Antibody Fv design against a DUF1330 domain-containing protein

The target is a DUF1330 domain-containing protein, or possibly one domain of it. The site spans a helix and neighboring strands and loops, mixing small nonpolar side chains with charged ones.

Target sequence: MPKGYVIITEDIKDPAGMAEYAKAAGPTMGGATILAVDQKAEVVEGTWHGTQTVVLEFPSVEAAREWYFSDAYQAAAKIRQSVADCNGVILSGFSS

Starting Fv: VH: EVQLQESGPSLVKPSQTLSLTCSVTGDVKSNNEWNWIRKFPGNKLEYMGYIDNRGSTYYSPSLKSRISITRDTSKNQHYLQLNSVTSEDTATYYCASSLLFFFGTLFYWGQGTTLTVSS VL: DIVMTQSHKFMSTSVGHRVSITCKASQDIRVLLAWYQQKPGQSPKLLIYWADVRHTGVPDRFTGSGSGTDFTLTISNVQSEDLADYFCQQAYDEPPTFGGGTKLEIK

In silico complex, binder last:
Amino acid sequence: MPKGYVIITEDIKDPAGMAEYAKAAGPTMGGATILAVDQKAEVVEGTWHGTQTVVLEFPSVEAAREWYFSDAYQAAAKIRQSVADCNGVILSGFSS
Amino acid sequence: EVQLQESGPSLVKPSQTLSLTCSVTGDVKSNNEWNWIRKFPGNKLEYMGYIDNRGSTYYSPSLKSRISITRDTSKNQHYLQLNSVTSEDTATYYCASSLLFFFGTLFYWGQGTTLTVSS
Amino acid sequence: DIVMTQSHKFMSTSVGHRVSITCKASQDIRVLLAWYQQKPGQSPKLLIYWADVRHTGVPDRFTGSGSGTDFTLTISNVQSEDLADYFCQQAYDEPPTFGGGTKLEIK
């Protein structure tokens, strides 16, 4: 079963508010592995959105979707979106 | 979780440079930050600065002219240098780990090393 | 710099009792407040972060509360091993700053 990945870039407008997001999001993250949280990503071509890039891994794309669209995470996501301009994607890993 | 251990001299003369090493073992993460904190006689804690896993540093403004924090990733060590010390730099020095996403919360502390600045 | 004030340098209590240690910030720090315990001869240990989130392994008798400028660490059912200095720390603005500490004595 291919892994699911979530990549979120965050142009953080309110750093203290991001802590409130993290506090709300933390309880929802049991099925995720945090692969990267990087505020100094090296741009090697083009332009890159955000001051921070987050990479999450889930057991499947469906698990990533269930997490992202859950009521609990969506409540946390409203906080994140109020304090940062964000881009987000769900990606499929390779079949194994 | 990580384990941290400070090492270095226990006595430094005024005007010299204090140099301390923090050795790290355990589950090091890509978003770790490596902090230095000191505790003065009289029980006051002062935050000194950090270095992250990309080599980016922060120094408290009161120390910025005298402090340097560096690292050797091959040894899992980071280093504090404090120049031009005076008796007011006598303190117990701690290294501590934080995580970028946790906004300066100091999750794990070393045992501390006491440094005296005296002639 | 944000000034963190712990108004009581010393507090005394008995095993089984409940004690509350207070910390006041000189400005609004939202929930970006941590509590540390330092037992005699030991280094500080994180108890609570983000005002009310217990760090892994910390007994549930330790409870954090507050937001903005006024914060409280409550220890229920105090045990003899709770003899320690307790420090608050704001992480809202650089540099992080600490309270002056509250020494808890157990009769």
């Amino acid at each position: 079963m291919p892994k699911g990945y979530v990549i979120i870039t965050e142009d953080i407008k309110d750093p203290a508010g991001m802590a409130e997001y993290a506090k709300a999001a933390g309880p929802t993250m049991g099925g995720a592995t945090i692969l990267a949280v990087d505020q100094k990503a090296e741009v090697v071509e083009g332009t890159w959105h955000g001051t921070q890039t987050v990479v999450l891994e889930f057991p499947s794309v469906e698990a990533a979707r269930e997490w992202y669209f859950s009521d609990a995470y969506q409540a946390a996501a409203k906080i994140r979106q109020s304090v940062a301009d964000c881009n987000g994607v769900i990606l499929s890993g390779f079949s194994s | 979780e990580v384990q941290l251990q400070e090492s270095g001299p226990s006595l430094v003369k005024p005007s010299q440079t204090l140099s301390l090493t923090c050795s790290v073992t355990g589950d090091v993460k890509s978003n770790n930050e490596w902090n230095w904190i000191r505790k003065f006689p009289g029980n006051k804690l002062e935050y000194m600065g950090y270095i992250d896993n990309r080599g980016s540093t922060y120094y408290s403004p009161s120390l910025k002219s005298r402090i340097s924090i560096t690292r050797d990733t091959s040894k899992n060590q980071h280093y504090l240098q404090l120049n031009s010390v005076t008796s007011e730099d006598t303190a117990t020095y701690y290294c501590a780990s934080s995580l970028l996403f946790f906004f300066g919360t100091l999750f794990y502390w070393g045992q501390g090393t006491t440094l005296t600045v005296s002639s | 710099d944000i000034v963190m004030t712990q108004s009581h340098k010393f507090m005394s209590t008995s095993v089984g009792h409940r004690v509350s240690i207070t910390c006041k910030a000189s400005q609004d720090i939202r929930v970006l407040l941590a509590w540390y315990q330092q037992k005699p001869g030991q280094s500080p240990k994180l108890l609570i972060y983000w005002a009310d989130v217990r760090h892994t392994g910390v007994p549930d008798r330790f409870t954090g509360s507050g937001s903005g400028t006024d914060f409280t660490l409550t220890i229920s059912n105090v045990q003899s091993e709770d003899l320690a200095d307790y420090f608050c720390q704001q992480a809202y603005d650089e540099p992080p700053t600490f309270g002056g500490g509250t020494k808890l004595e157990i009769k």

Numbering is sequential along each chain, and binder residues are marked VH or VL. All structures and binding effects are computed estimates, unconfirmed by experiment. The starting design, the initial running best, has no reliably modelled position on the target.

The first mutant combines VH F103Y, VL D52E and VL Y92R, at positions with no assignable contacts. In summary, the prediction is a setback. Its placement is also uncertain, so contacts offer no explanation.

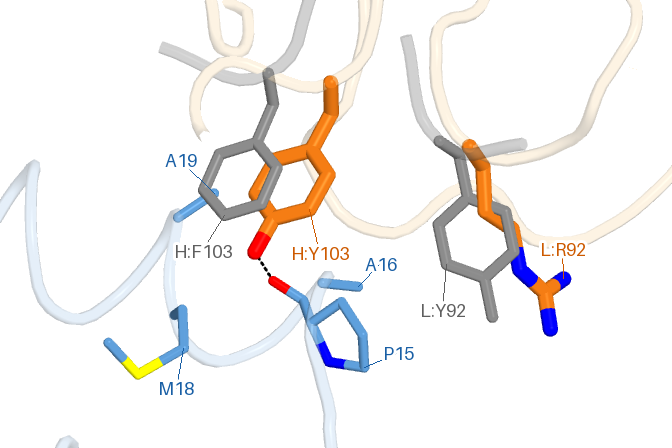
VH F103Y and VL Y92R near target P15, A16, M18 and A19, with old side chains gray, new ones orange and target residues blue. These views use one predicted model apiece and draw its polar contacts as dashes; the discussion ignores those that don't recur across predictions.

VL R30M and W50Q remove a charge and an aromatic ring, neither with known partners. The pair likely disfavors complex formation. Again no dependable binding mode emerges.

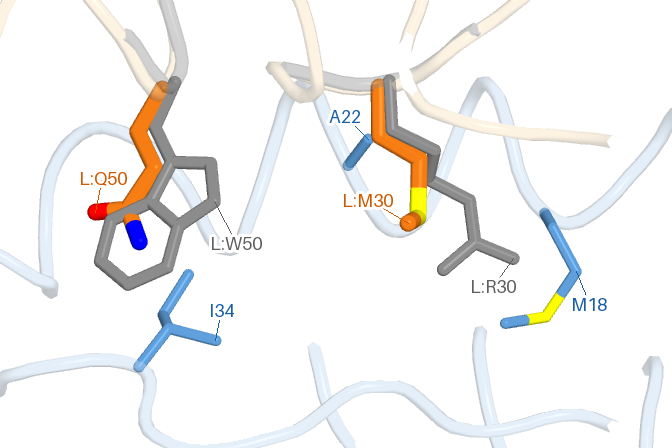
VL R30M and W50Q near target M18, A22 and I34, with the old binder laid onto the new pose.

VH F101K, VL R30W and VL L32W also alter residues without established contacts. Put simply, they are predicted to make the binder stick less tightly. The complex remains unresolved, and the starting design stays.

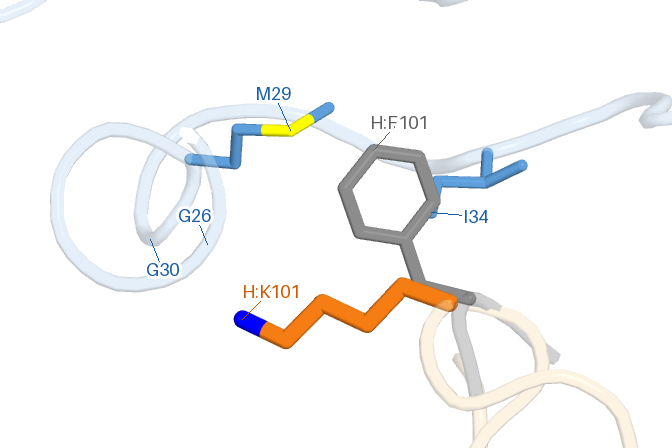
VH F101K near target G26, M29, G30 and I34, with the old binder laid onto the new pose.

The next mutant adds VH S56D, VH F103Y, VL V53D and VL P96A to that unplaced design. Its predicted binding is stronger, and it becomes the running best. A defined interface appears: VH D56 forms a salt bridge with target K40, VL D53 forms one with target K23, and VH Y103 rests on target M18 and A19. VL A96 makes no lasting contact. The aspartates may anchor the Fv to two separate lysines. F103Y also appeared in a losing mutant, so its own contribution is unclear.

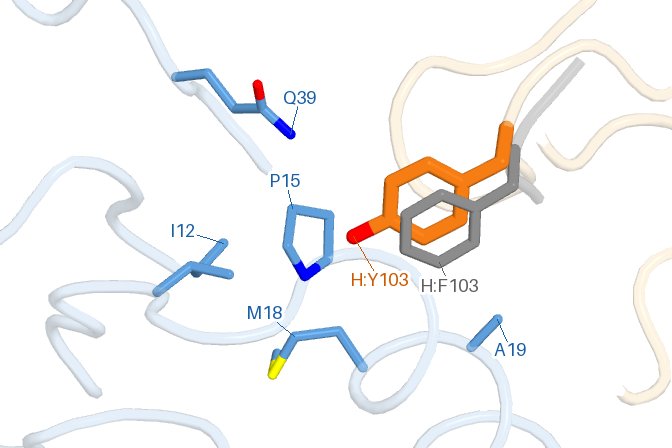
VH F103Y near target I12, P15, M18, A19 and Q39.

VH S30R and Y103T are tried with VL R30Q and L32E. VH S30 grazes target L35, and VH Y103 covers target M18 and A19. VL R30 pairs with target D14 and lies against A16, while VL L32 touches target A16 and A19. The predicted effect is strongly unfavorable, and the model can no longer place the Fv. Losing a ring and a salt bridge while putting a charge against alanines could all contribute.

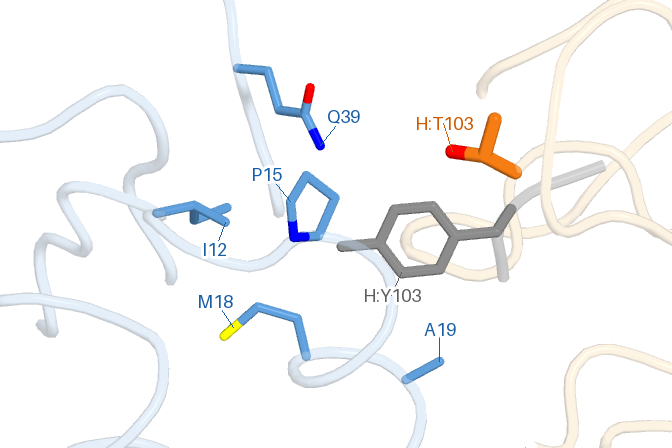
VH Y103T near target I12, P15, M18, A19 and Q39, with the mutant laid onto the earlier pose.

VH N53Y and VL V31I replace an asparagine without a stable partner and a valine that only brushes target E20 and K23. According to the prediction, this mutant binds far better, and both changes are kept. VH Y53 lies against target D38 and hydrogen-bonds to it and to the Q39 backbone. VL I31 packs against target E20 and K23, and VL R30 gains a salt bridge to E20. Both larger side chains seem to close gaps, though their shares cannot be separated.

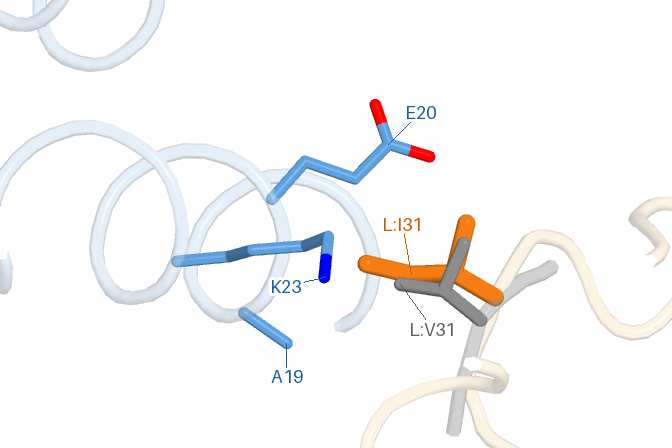
VL V31I near target A19, E20 and K23.

Of the residues replaced in VH E33Y, F101L and T105R, only F101 touches the target consistently, at A22. The prediction here is an improvement, and all three are carried forward. VH L101 sits on target V37, while VH Y33 and R105 make no lasting contact. VH N31 gains a hydrogen bond to the target V37 backbone, and VH Y103 reaches target A22 and hydrogen-bonds to Q52, although VH Y53 stops packing against target D38. The smaller leucine may let the loop settle differently.

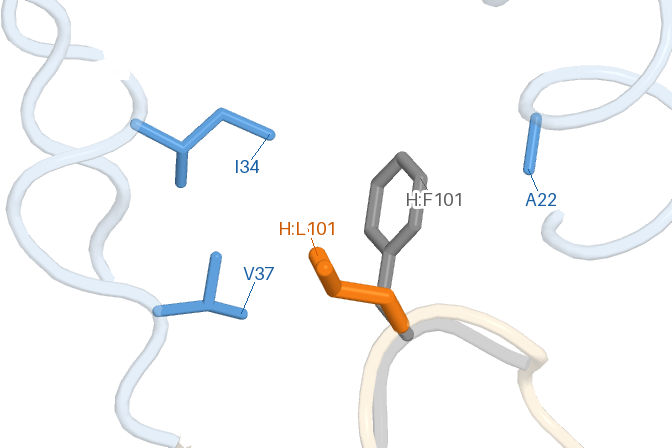
VH F101L near target A22, I34 and V37.

VH Y53S, VH Y103W and VL D52W change the tyrosine bonded to target D38 and Q39, the tyrosine on target M18, A19, A22 and Q52, and an aspartate paired with target K23. Together they likely disfavor complex formation strongly. No credible placement survives. Serine is probably too short, and the tryptophans lack the hydroxyl and the charge they replace.

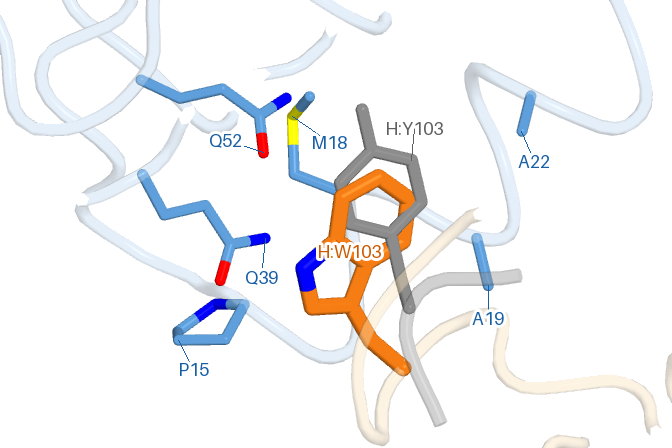
VH Y103W near target P15, M18, A19, A22, Q39 and Q52.

VH L100Y and L101I come with VL R30Y and I31K. Both leucines touch target V37, with L100 also on Q39. VL R30 bridges target D14 and E20 and touches A16, and VL I31 leans on target E20. Put simply, the binder is expected to stick far less tightly. Its position becomes uncertain, perhaps because two salt bridges go while the packing around target V37 is reshaped.

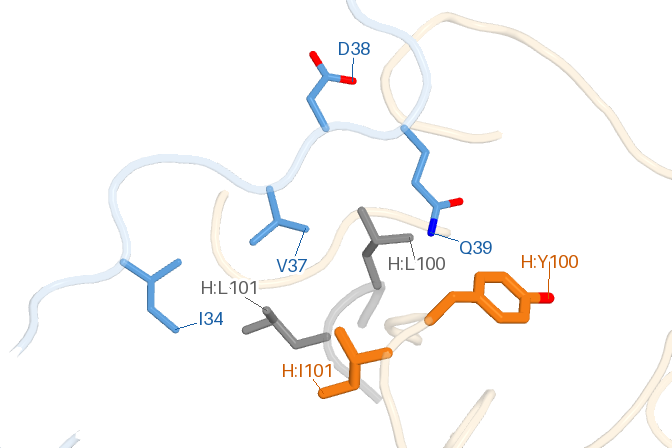
VH L100Y and L101I near target I34, V37, D38 and Q39, with the mutant laid onto the earlier pose.

VH V28S, VH L106F, VL L33V and VL A91G all affect residues without persistent target contacts. This mutant's computed binding is stronger, making it the running best. The new residues have no such contacts either, but VH Y53 packs against target D38 again. Contacts explain little here, and an indirect effect on loop shape is possible.

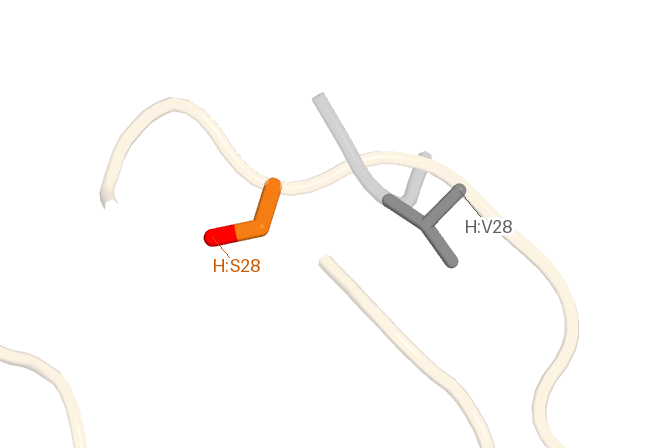
VH V28S, with no target residue close enough to be drawn.

VH D56E, L100R and L101R are combined with VL W50S. VH D56 pairs with target K40, the leucines cover target V37 and Q39, and VL W50 lies across target A19, A22 and K23. The modelled effect is highly unfavorable, with no trustworthy pose. Glutamate keeps the charge, so the likelier causes are two arginines facing a valine and the loss of the broad tryptophan ring.

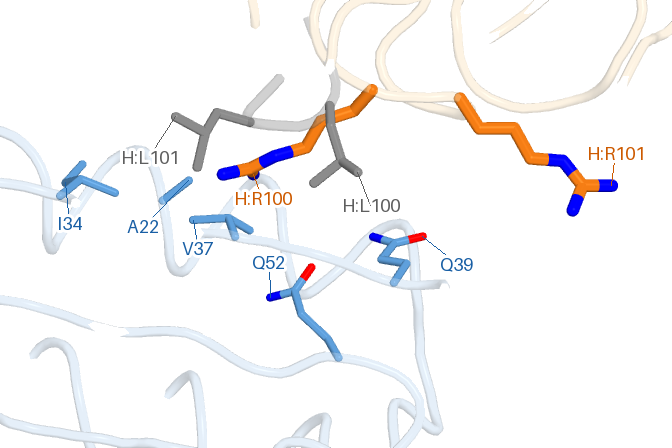
VH L100R and L101R near target A22, I34, V37, Q39 and Q52, with the mutant laid onto the earlier pose.

VH Y53L, R54H, L100N and Y103H alter both contacting VH tyrosines, the leucine on target V37 and Q39, and an arginine that pairs with target D38 and contacts K40. According to the prediction, binding is far worse. VH L53 only skims target V37 and D38, VH H54 trades the salt bridge for a hydrogen bond, and VH H103 has no stable contact. VH N100 hydrogen-bonds to target V37 and Q39, and VH N32 and Y33 gain bonds as VH N31 loses its own. These new bonds apparently cannot replace what the tyrosines and arginine supply.

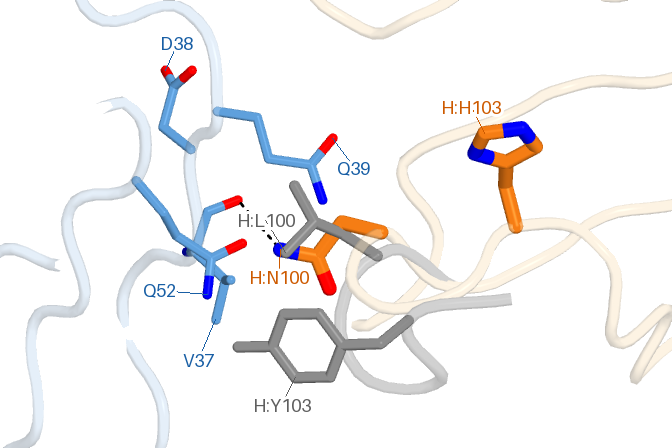
VH Y103H and L100N near target V37, D38, Q39 and Q52, with the old binder laid onto the new pose.

VH L100T and L101R change only the two leucines over target V37 and Q39. The predicted result is a large setback. VH T100 hydrogen-bonds to target Q39 and VH R101 hardly reaches it, so neither covers V37. VH Y103 loses target A22 and Q52, and scattered gains by VH Y33, Y53 and F102 do not compensate. The leucines probably both shield the valine and position Y103.

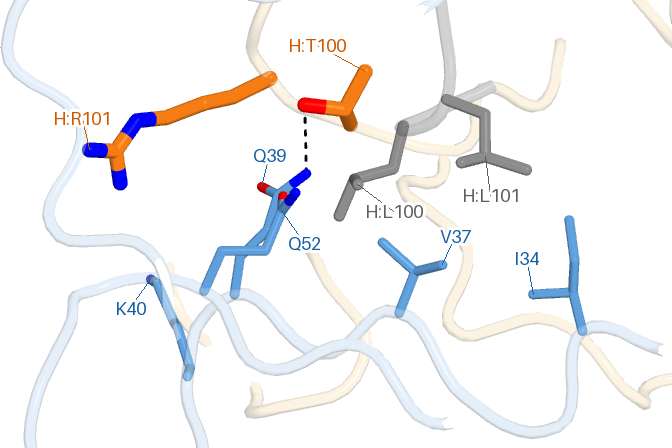
VH L100T and L101R near target I34, V37, Q39, K40 and Q52.

VH L101F, VH Y103F and VL I31V restore starting residues at positions touching target V37, the M18/A19/A22/Q52 patch and E20, respectively. They likely disfavor complex formation by a wide margin. VH F101 moves to target I34, and VH F103 shifts to target P15 and M18, without the hydroxyl that bonded to Q52. VL V31 still touches target E20, and VL W50 gains a backbone hydrogen bond to target K23. Nonpolar character alone seems insufficient in this VH loop.

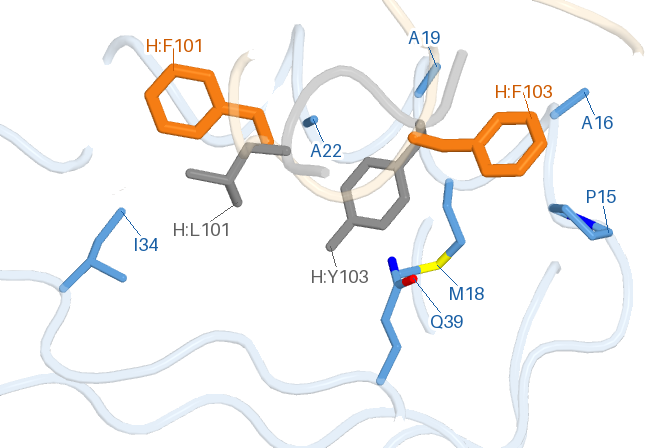
VH Y103F and L101F near target P15, A16, M18, A19, A22, I34 and Q39.

VH N31V and D56L replace residues that bond to the target V37 backbone and pair with target K40. Put simply, the model has this binder sticking far less tightly. VH V31 loses contact, VH L56 merely rests against target K40, and VH Y53 loses its packing on target D38 and its bond to the Q39 backbone. Nonpolar side chains cannot supply the original interactions, which may also steady Y53.

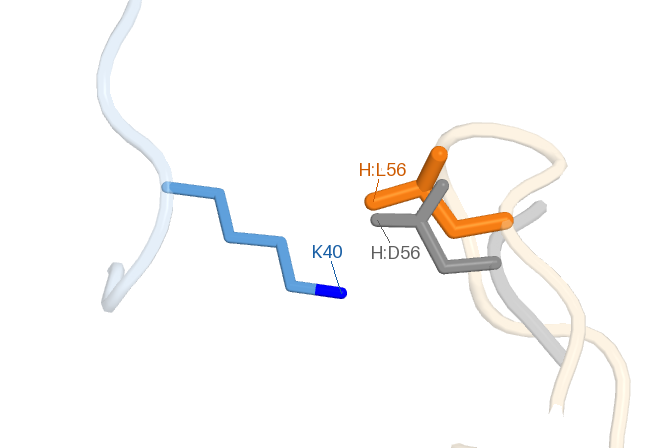
VH D56L beside target K40.

The best design overall carries VH V28S, E33Y, N53Y, S56D, F101L, F103Y, T105R and L106F with VL V31I, L33V, V53D, A91G and P96A. It is predicted to bind far better than the start, through a confidently modelled interface.

Final Fv: VH: EVQLQESGPSLVKPSQTLSLTCSVTGDSKSNNYWNWIRKFPGNKLEYMGYIDYRGDTYYSPSLKSRISITRDTSKNQHYLQLNSVTSEDTATYYCASSLLLFYGRFFYWGQGTTLTVSS VL: DIVMTQSHKFMSTSVGHRVSITCKASQDIRILVAWYQQKPGQSPKLLIYWADDRHTGVPDRFTGSGSGTDFTLTISNVQSEDLADYFCQQGYDEPATFGGGTKLEIK

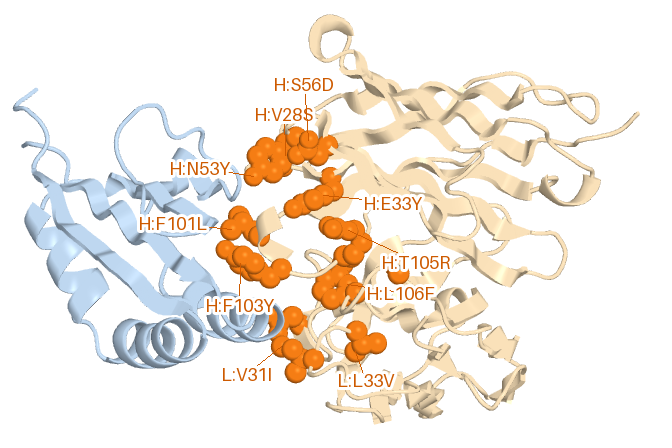
The whole final complex, with the target pale blue, the binder pale orange and side chains that differ from the start as orange spheres.

The predictions favor matched charges around a nonpolar center, though every mutant combines several changes and individual roles are inferred. Target K40 takes aspartates at VH 52 and 56, and target K23 takes aspartates at VL 52 and 53. Arginines at VH 54 and VL 30 meet target D38 and D14/E20, respectively. Along the target V37–Q39 stretch, the models favor leucines at VH 100 and 101 for packing, with VH N31 and Y53 bonding to the backbone. The helix is covered by VL I31, L32, W50 and Y92 and by VH Y103, which also hydrogen-bonds to target Q52. The predictions argue against polar or charged replacements for the VH leucine pair, substituting either contacting VH tyrosine, and trading salt bridges for nonpolar bulk.